The target is an aminopeptidase P N-terminal domain-containing protein from Halomonas sp.

Target sequence: MHPETLPRPAPITNDEYRARRRALMDRLPAGSAVLLPGAALVTRSRDSEFPFRQDSDFHYLTGFPEPEALLLLRPGREAGECVLFCQ

Starting minibinder: GPLNMLVFPLEEIEVDEDAEDGQLNVSRSARRRIWDFYRRSGRSSLLRFRELDGGSAVVLARSRRRLRRFRIRDVDDDDLPESIRREYERRLRQ

The predicted pose of the binder on its target:
């Protein structure tokens, strides 16, 4: 039995995020699109009290750390299958 | 856990990639589902969607600041303009 490599987290690469989006798109019924909103920034009189936390599914697919983003997946679209809307 | 994505037919969504900021056009039923999702999640955003037969542009920011969008290309496409690829990659390093 080989010992496992000690955990040292490597950054997720853009290629890995791309593969994750591809895998999700391949599981969709034909002719389907996905719209996945990222997390909103909570706005209050004390908004510095609540650090931004990205939506887990959004982060899994994009690694994008900014609030108020929107991901569109549209398999088969020649103009682009993965579209990120951001500030 | 809660479902954080919306799935709908491709024809209910269009992107106007010729607009300077990009624009998301959605069917009336898609708009209702997106609005219901935002309302149920407790998010406080100014939402506007252009319907496929008319309507308002998409605005997803609470502060009325326009959502700054990349000029839309497939972010997986190797021929993305370098400035867009660099900005996208910069944002993904977090």
């Amino acid at each position: 039995m080989h010992p496992e490599t000690l955990p040292r987290p490597a950054p997720i690469t853009n290629d890995e995020y791309r593969a994750r989006r591809r895998a999700l798109m391949d599981r969709l019924p034909a002719g389907s699109a996905v719209l996945l909103p990222g997390a909103a920034l909570v706005t209050r009189s004390r908004d510095s009290e609540f650090p931004f936390r990205q939506d887990s599914d959004f982060h899994y697919l994009t690694g994008f750390p900014e609030p108020e983003a929107l991901l569109l997946l549209r398999p088969g679209r020649e103009a682009g299958e993965c579209v990120l809307f951001c500030q | 856990g809660p479902l954080n994505m919306l799935v709908f037919p491709l024809e209910e969504i269009e992107v106007d990639e010729d607009a300077e900021d990009g624009q998301l056009n959605v069917s009336r039923s898609a708009r209702r589902r997106i609005w219901d999702f935002y309302r149920r999640s407790g998010r406080s955003s100014l939402l506007r969607f252009r319907e496929l037969d008319g309507g308002s542009a998409v605005v997803l920011a609470r502060s009325r600041r326009r959502l700054r969008r990349f000029r839309i290309r497939d972010v997986d496409d190797d021929d993305l303009p370098e400035s867009i690829r660099r900005e996208y990659e910069r944002r993904l390093r977090q």

All structures and outcomes here are computed predictions, with none measured experimentally.

## Design 1

With the starting binder as the template, what do the strand edits V7I and D74R do?

Result: They are predicted to be tolerated, and the template stays. The pose shifts, and I7 rests against target L28, but the new arginine lies near the target's like-charged R74. Binder D76 also loses its salt bridge to target R18, so gains and losses may cancel.

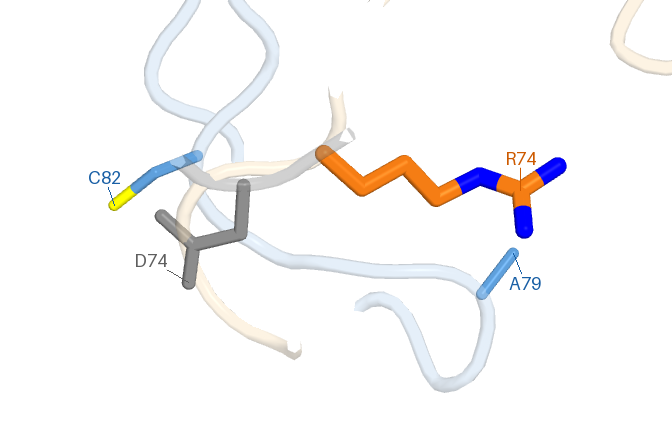
D74R near target A79 and C82, with the old side chain gray, the new one orange and target residues blue. The close-ups each come from a single predicted structure, whose polar contacts are dashed; the description keeps to bonds found in a majority of the models.

## Design 2

How do the strand neighbours A61S and R62I fare?

Result: The design scores below the template. Position 61 has no lasting contact either way, while 62 trades faint contacts around target E68 for others at L70 and F85. Binder L24 loses target L35, a possible cost.

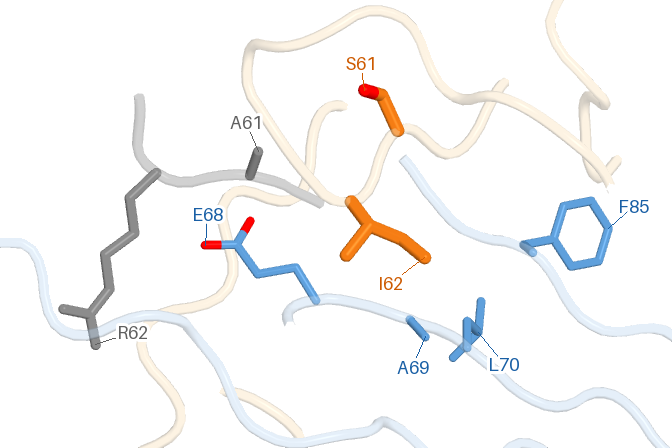
R62I and A61S with target E68, A69, L70 and F85.

## Design 3

What follows from R68L in a strand and L92V in the second helix?

Result: Predicted affinity is about unchanged, so neither is kept. Binder position 68 moves from target Q87 to E68, and the shorter V92 gives up target G63.

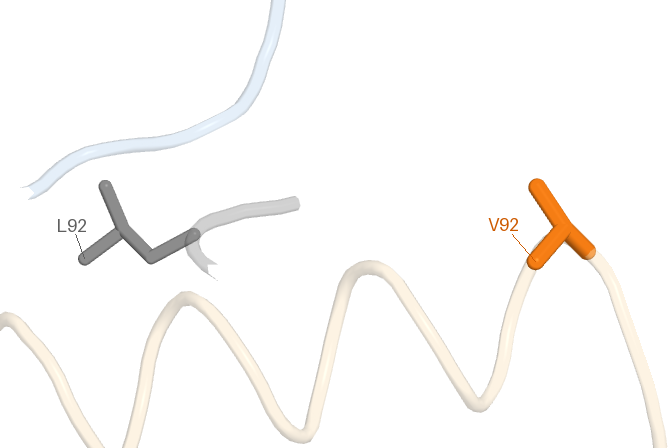
L92V, with no target residue close enough to draw.

## Design 4

What happens with the loop edits N4Q and R69L?

Result: Predicted affinity decreases. N4 hydrogen-bonds to target D55, and glutamine, one carbon longer, loses that bond, suggesting that reach matters. L69 also drops a faint contact with target C86.

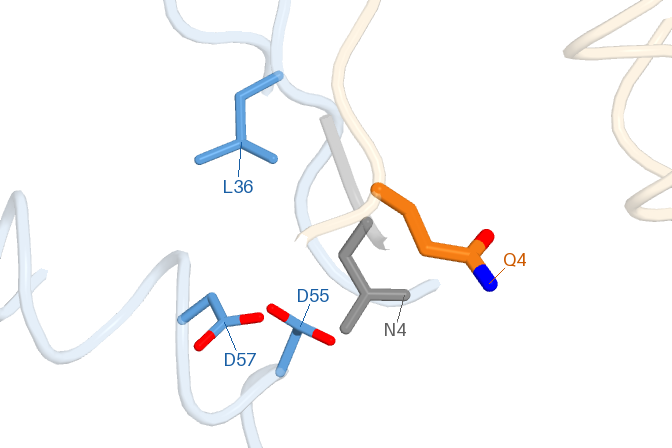
N4Q with target L36, D55 and D57.

## Design 5

How does the binder respond to R73Y in a strand and V75L in the following loop?

Result: The pair is predicted to be advantageous and enters the template. Where R73 only grazed target C82, Y73 lies against L84 and C86 and forms a backbone hydrogen bond with L84. L75 keeps the backbone bond to target C82 and reaches R21 and L84, while binder D78 gains a salt bridge to target R18. Longer strand pairing and fuller packing probably both contribute.

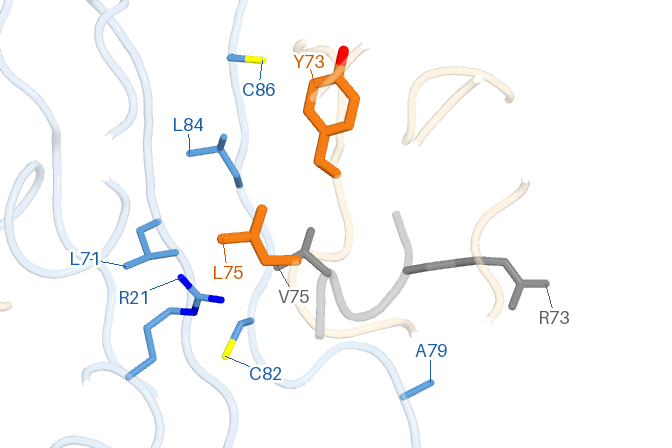
V75L and R73Y with target R21, C82, L84 and C86.

## Design 6

What comes of F37I and L92I, one in each helix?

Result: This design is less likely to bind, by the model. I37 loses the ring's contact with target P37, and I92 only brushes target F64, where leucine sat snugly. Isoleucine's shape may fit less well at either site.

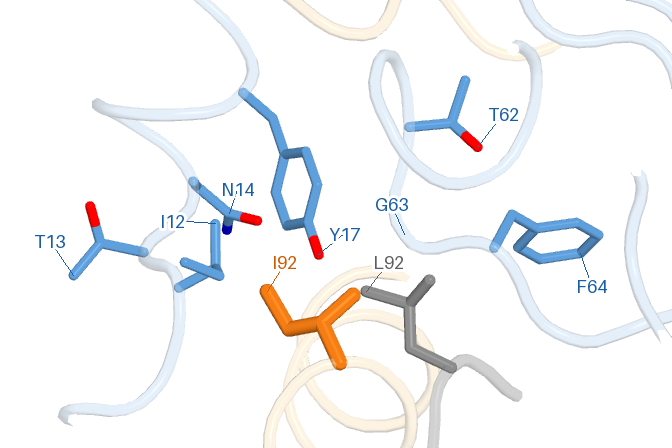
L92I with target N14, G63 and F64.

## Design 7

What do L24R in a strand and Y88L in the second helix bring?

Result: Predicted affinity decreases sharply. R24 loses leucine's contact with target F85. Y88 covered target F64 and L84, whereas L88 scarcely reaches L84. Either loss of nonpolar packing could explain the fall.

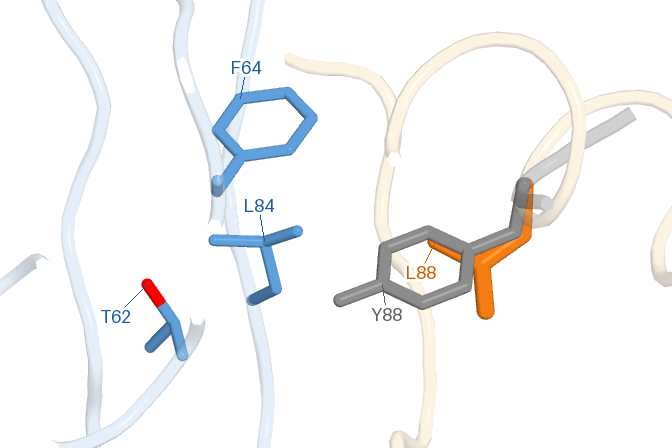
Y88L with target T62, F64 and L84.

## Design 8

Where do the helix edits Y38A and E89M leave the design?

Result: It scores below the template. Alanine cannot reach target P37 as tyrosine did, and M89 loses a slight contact with target N14. The salt bridge from binder R91 to target E66 also disappears.

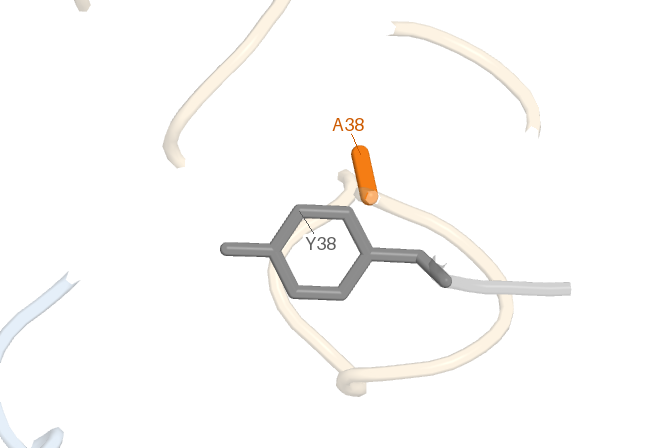
Y38A, with no target residue near enough to show.

## Design 9

What is the effect of the loop edits L10F and Q94E?

Result: They are predicted to be harmless, but are not carried forward. F10 retains leucine's backbone bond to target G31 and its packing along G31 to A33 and R74, and adds P75. E94 brings a negative charge near target E66, perhaps offsetting that gain.

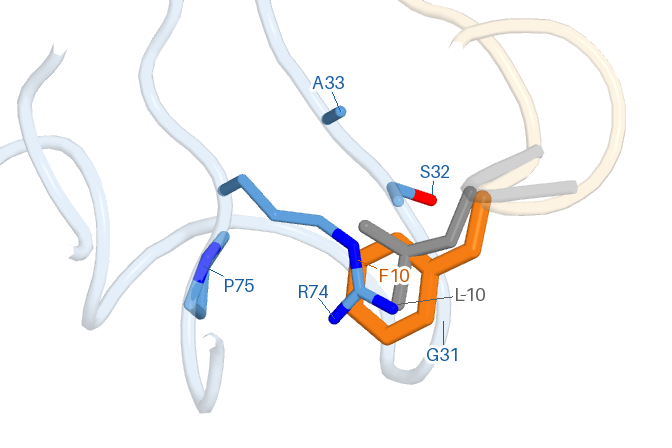
L10F with target G31, S32, A33, R74 and P75.

## Design 10

How about I34R in the first helix with L46K in a loop?

Result: The pair is predicted to be severely damaging. R34 loses isoleucine's packing against target L35, a nonpolar partner ill suited to a charge. K46 gives up only a glancing contact with target E68, making position 34 the likelier cause.

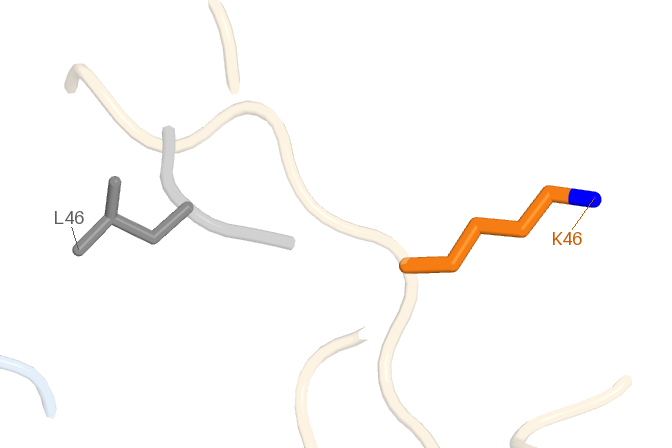
L46K, with no target residue within drawing range.

## Design 11

What changes with the strand edits F8Q and V15Q?

Result: The design scores far below the template. Q8 keeps the backbone bond to target A33, but Q15 loses target R74. Binder L10 also leaves target S32 and A33, and binder L24 leaves F85, so these polar replacements may loosen the surrounding packing.

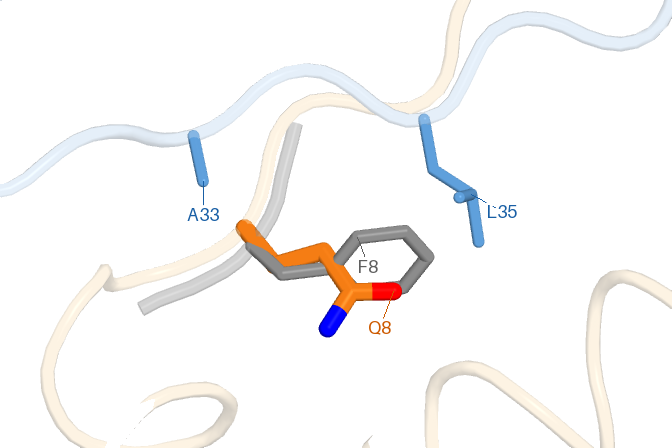
F8Q with target A33 and L35.

## Design 12

How do L6S in the first strand and F70L in a loop perform?

Result: By the model, binding is much less likely. S6 loses the backbone hydrogen bond to target L35, plausibly weakening strand pairing. At binder position 70, leucine keeps target F85 and C86 but exchanges the target's L70 for Q87.

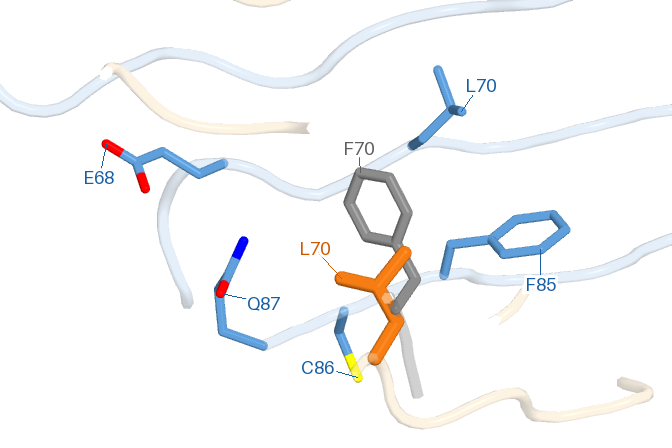
F70L with target L70, F85, C86 and Q87.

## Design 13

What results from I34G in the first helix and D74T in a strand?

Result: Predicted affinity decreases steeply. Glycine has no side chain to cover target L35 and may destabilize the helix. T74 touches target G80 but lacks aspartate's hydrogen bond to its backbone. Both replacements of I34 accompany large losses, though neither is tested alone.

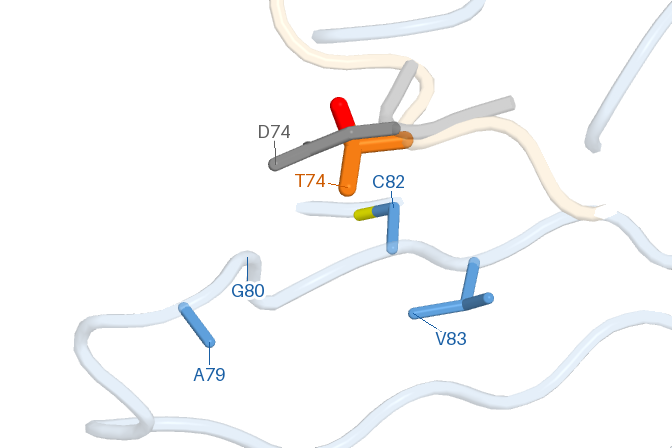
D74T with target A79, G80, C82 and V83.

## Design 14

How does the model judge the strand edits I13K and R71A?

Result: They are predicted to be harmful. K13 loses the nonpolar contact with target L72. A71 still bonds to the backbone of target C86 but no longer packs against that residue. Either loss may matter.

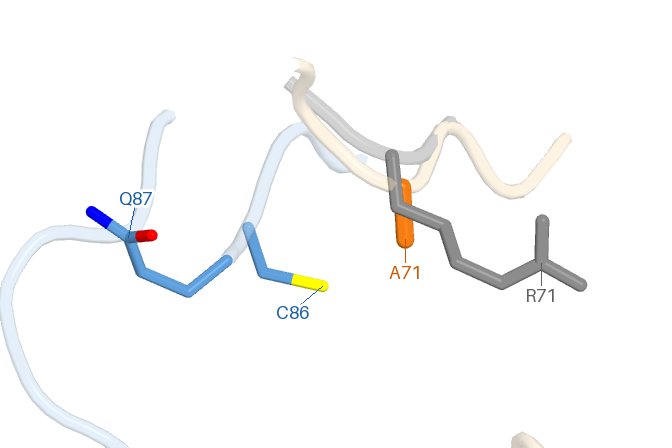
R71A with target C86 and Q87.

## Design 15

What do L46M in a loop and R71H in a strand do together?

Result: The design scores above the template and replaces it. Where leucine only skimmed target E68, flexible M46 settles against A40 and E68. H71 preserves both the backbone bond and the packing at target C86. The new contacts point to methionine, although the edits are not separated.

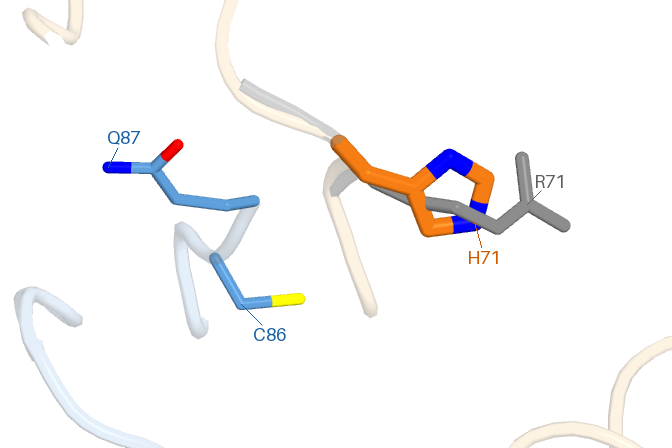
R71H with target C86 and Q87.

## Design 16

What follows the helix edits Y38R and R91D?

Result: Predicted affinity decreases. R38 loses tyrosine's contacts with target P37 and L70. D91 gives up packing against target F64, a hydrogen bond to the Q87 backbone and a salt bridge to E66, which its reversed charge cannot form.

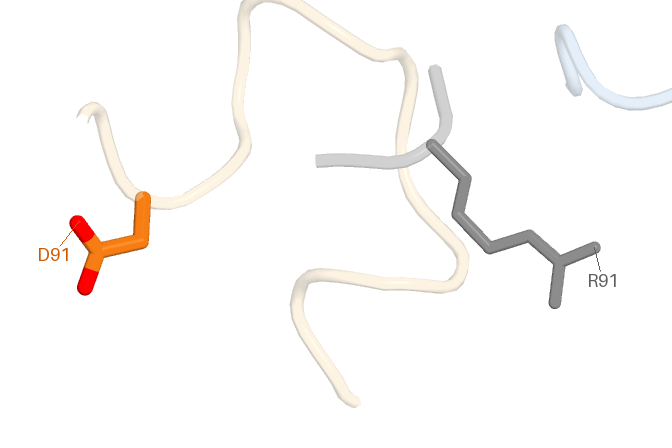
R91D, with no target residue close enough to appear.

## Design 17

How do L10H in a loop and Y38K in the first helix fare?

Result: They are predicted to be damaging. H10 holds target G31 but releases S32, A33 and R74, while K38 loses target P37 and L70. Both patches seem to prefer more hydrophobic partners.

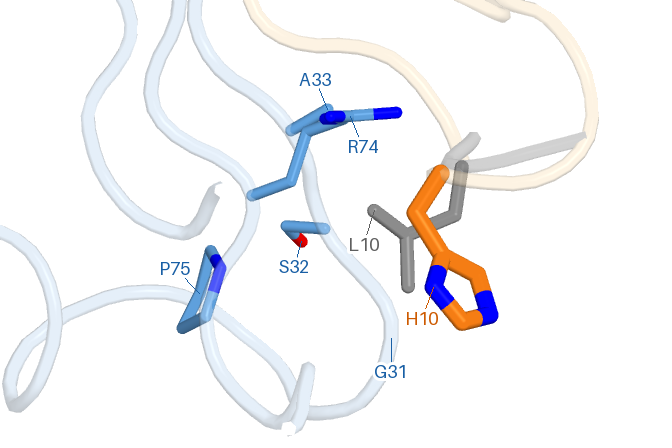
L10H with target G31, S32, A33, R74 and P75.

## Design 18

What happens with the strand edits F8T and D74S?

Result: The design scores below the template. T8 keeps the backbone bond to target A33, whereas S74 loses the hydrogen bond to target G80. That loss may matter, and the contacts do not explain any cost of removing F8's ring.

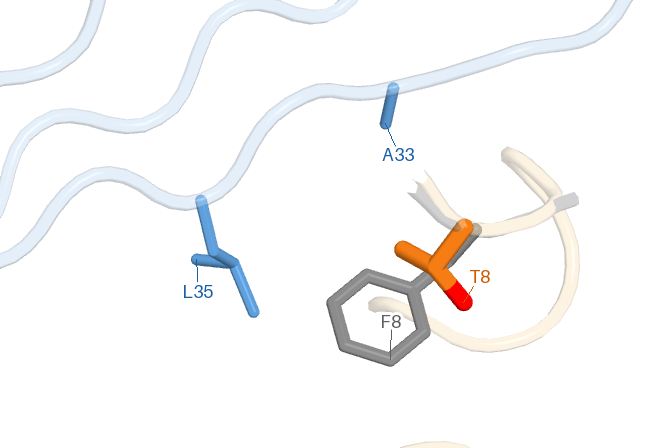
F8T with target A33 and L35.

## What the predictions favor

The best overall is design 15, which carries L46M, R71H, R73Y and V75L. It scores far above the start, and its interface is predicted with confidence.

Final sequence: GPLNMLVFPLEEIEVDEDAEDGQLNVSRSARRRIWDFYRRSGRSSMLRFRELDGGSAVVLARSRRRLRRFHIYDLDDDDLPESIRREYERRLRQ

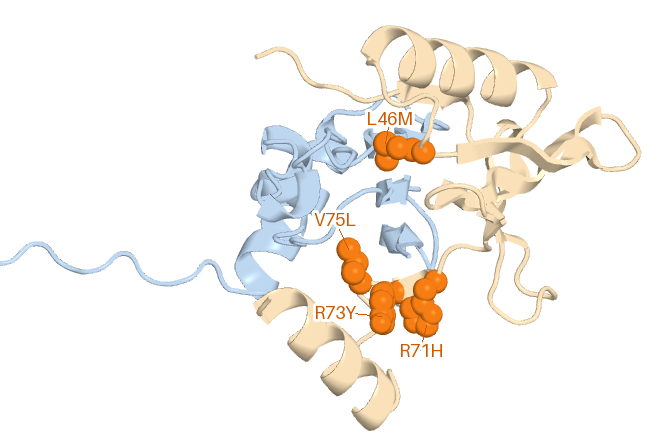
The final complex, with the target pale blue, the binder pale orange and side chains changed from the start as orange spheres.

The predictions favor a binder that pairs its backbone with two stretches of the target. Binder positions 6, 8 and 10 bond to target L35, A33 and G31, and positions 71, 73 and 75 bond to target C86, L84 and C82. Side chains large enough to pack as well suit these stretches, such as leucine or phenylalanine at 10, and H71, Y73 and L75.

Since edits come in pairs, individual preferences are inferences. Hydrophobic cover appears favored: binder I34 on target L35, I13 on L72, V15 on R74, L24 on F85 and M46 on A40 and E68. Aromatic rings suit binder positions 37 and 38 against target P37, 70 against L70 and F85, and 88 against F64 and L84. The favored polar links join binder N4 to target D55, D74 to the G80 backbone, D76 and D78 to R18, and R91 to E66.

The predictions argue against placing charged, polar or very small residues at the hydrophobic positions, replacing those rings, and giving up the matched hydrogen bonds and salt bridges.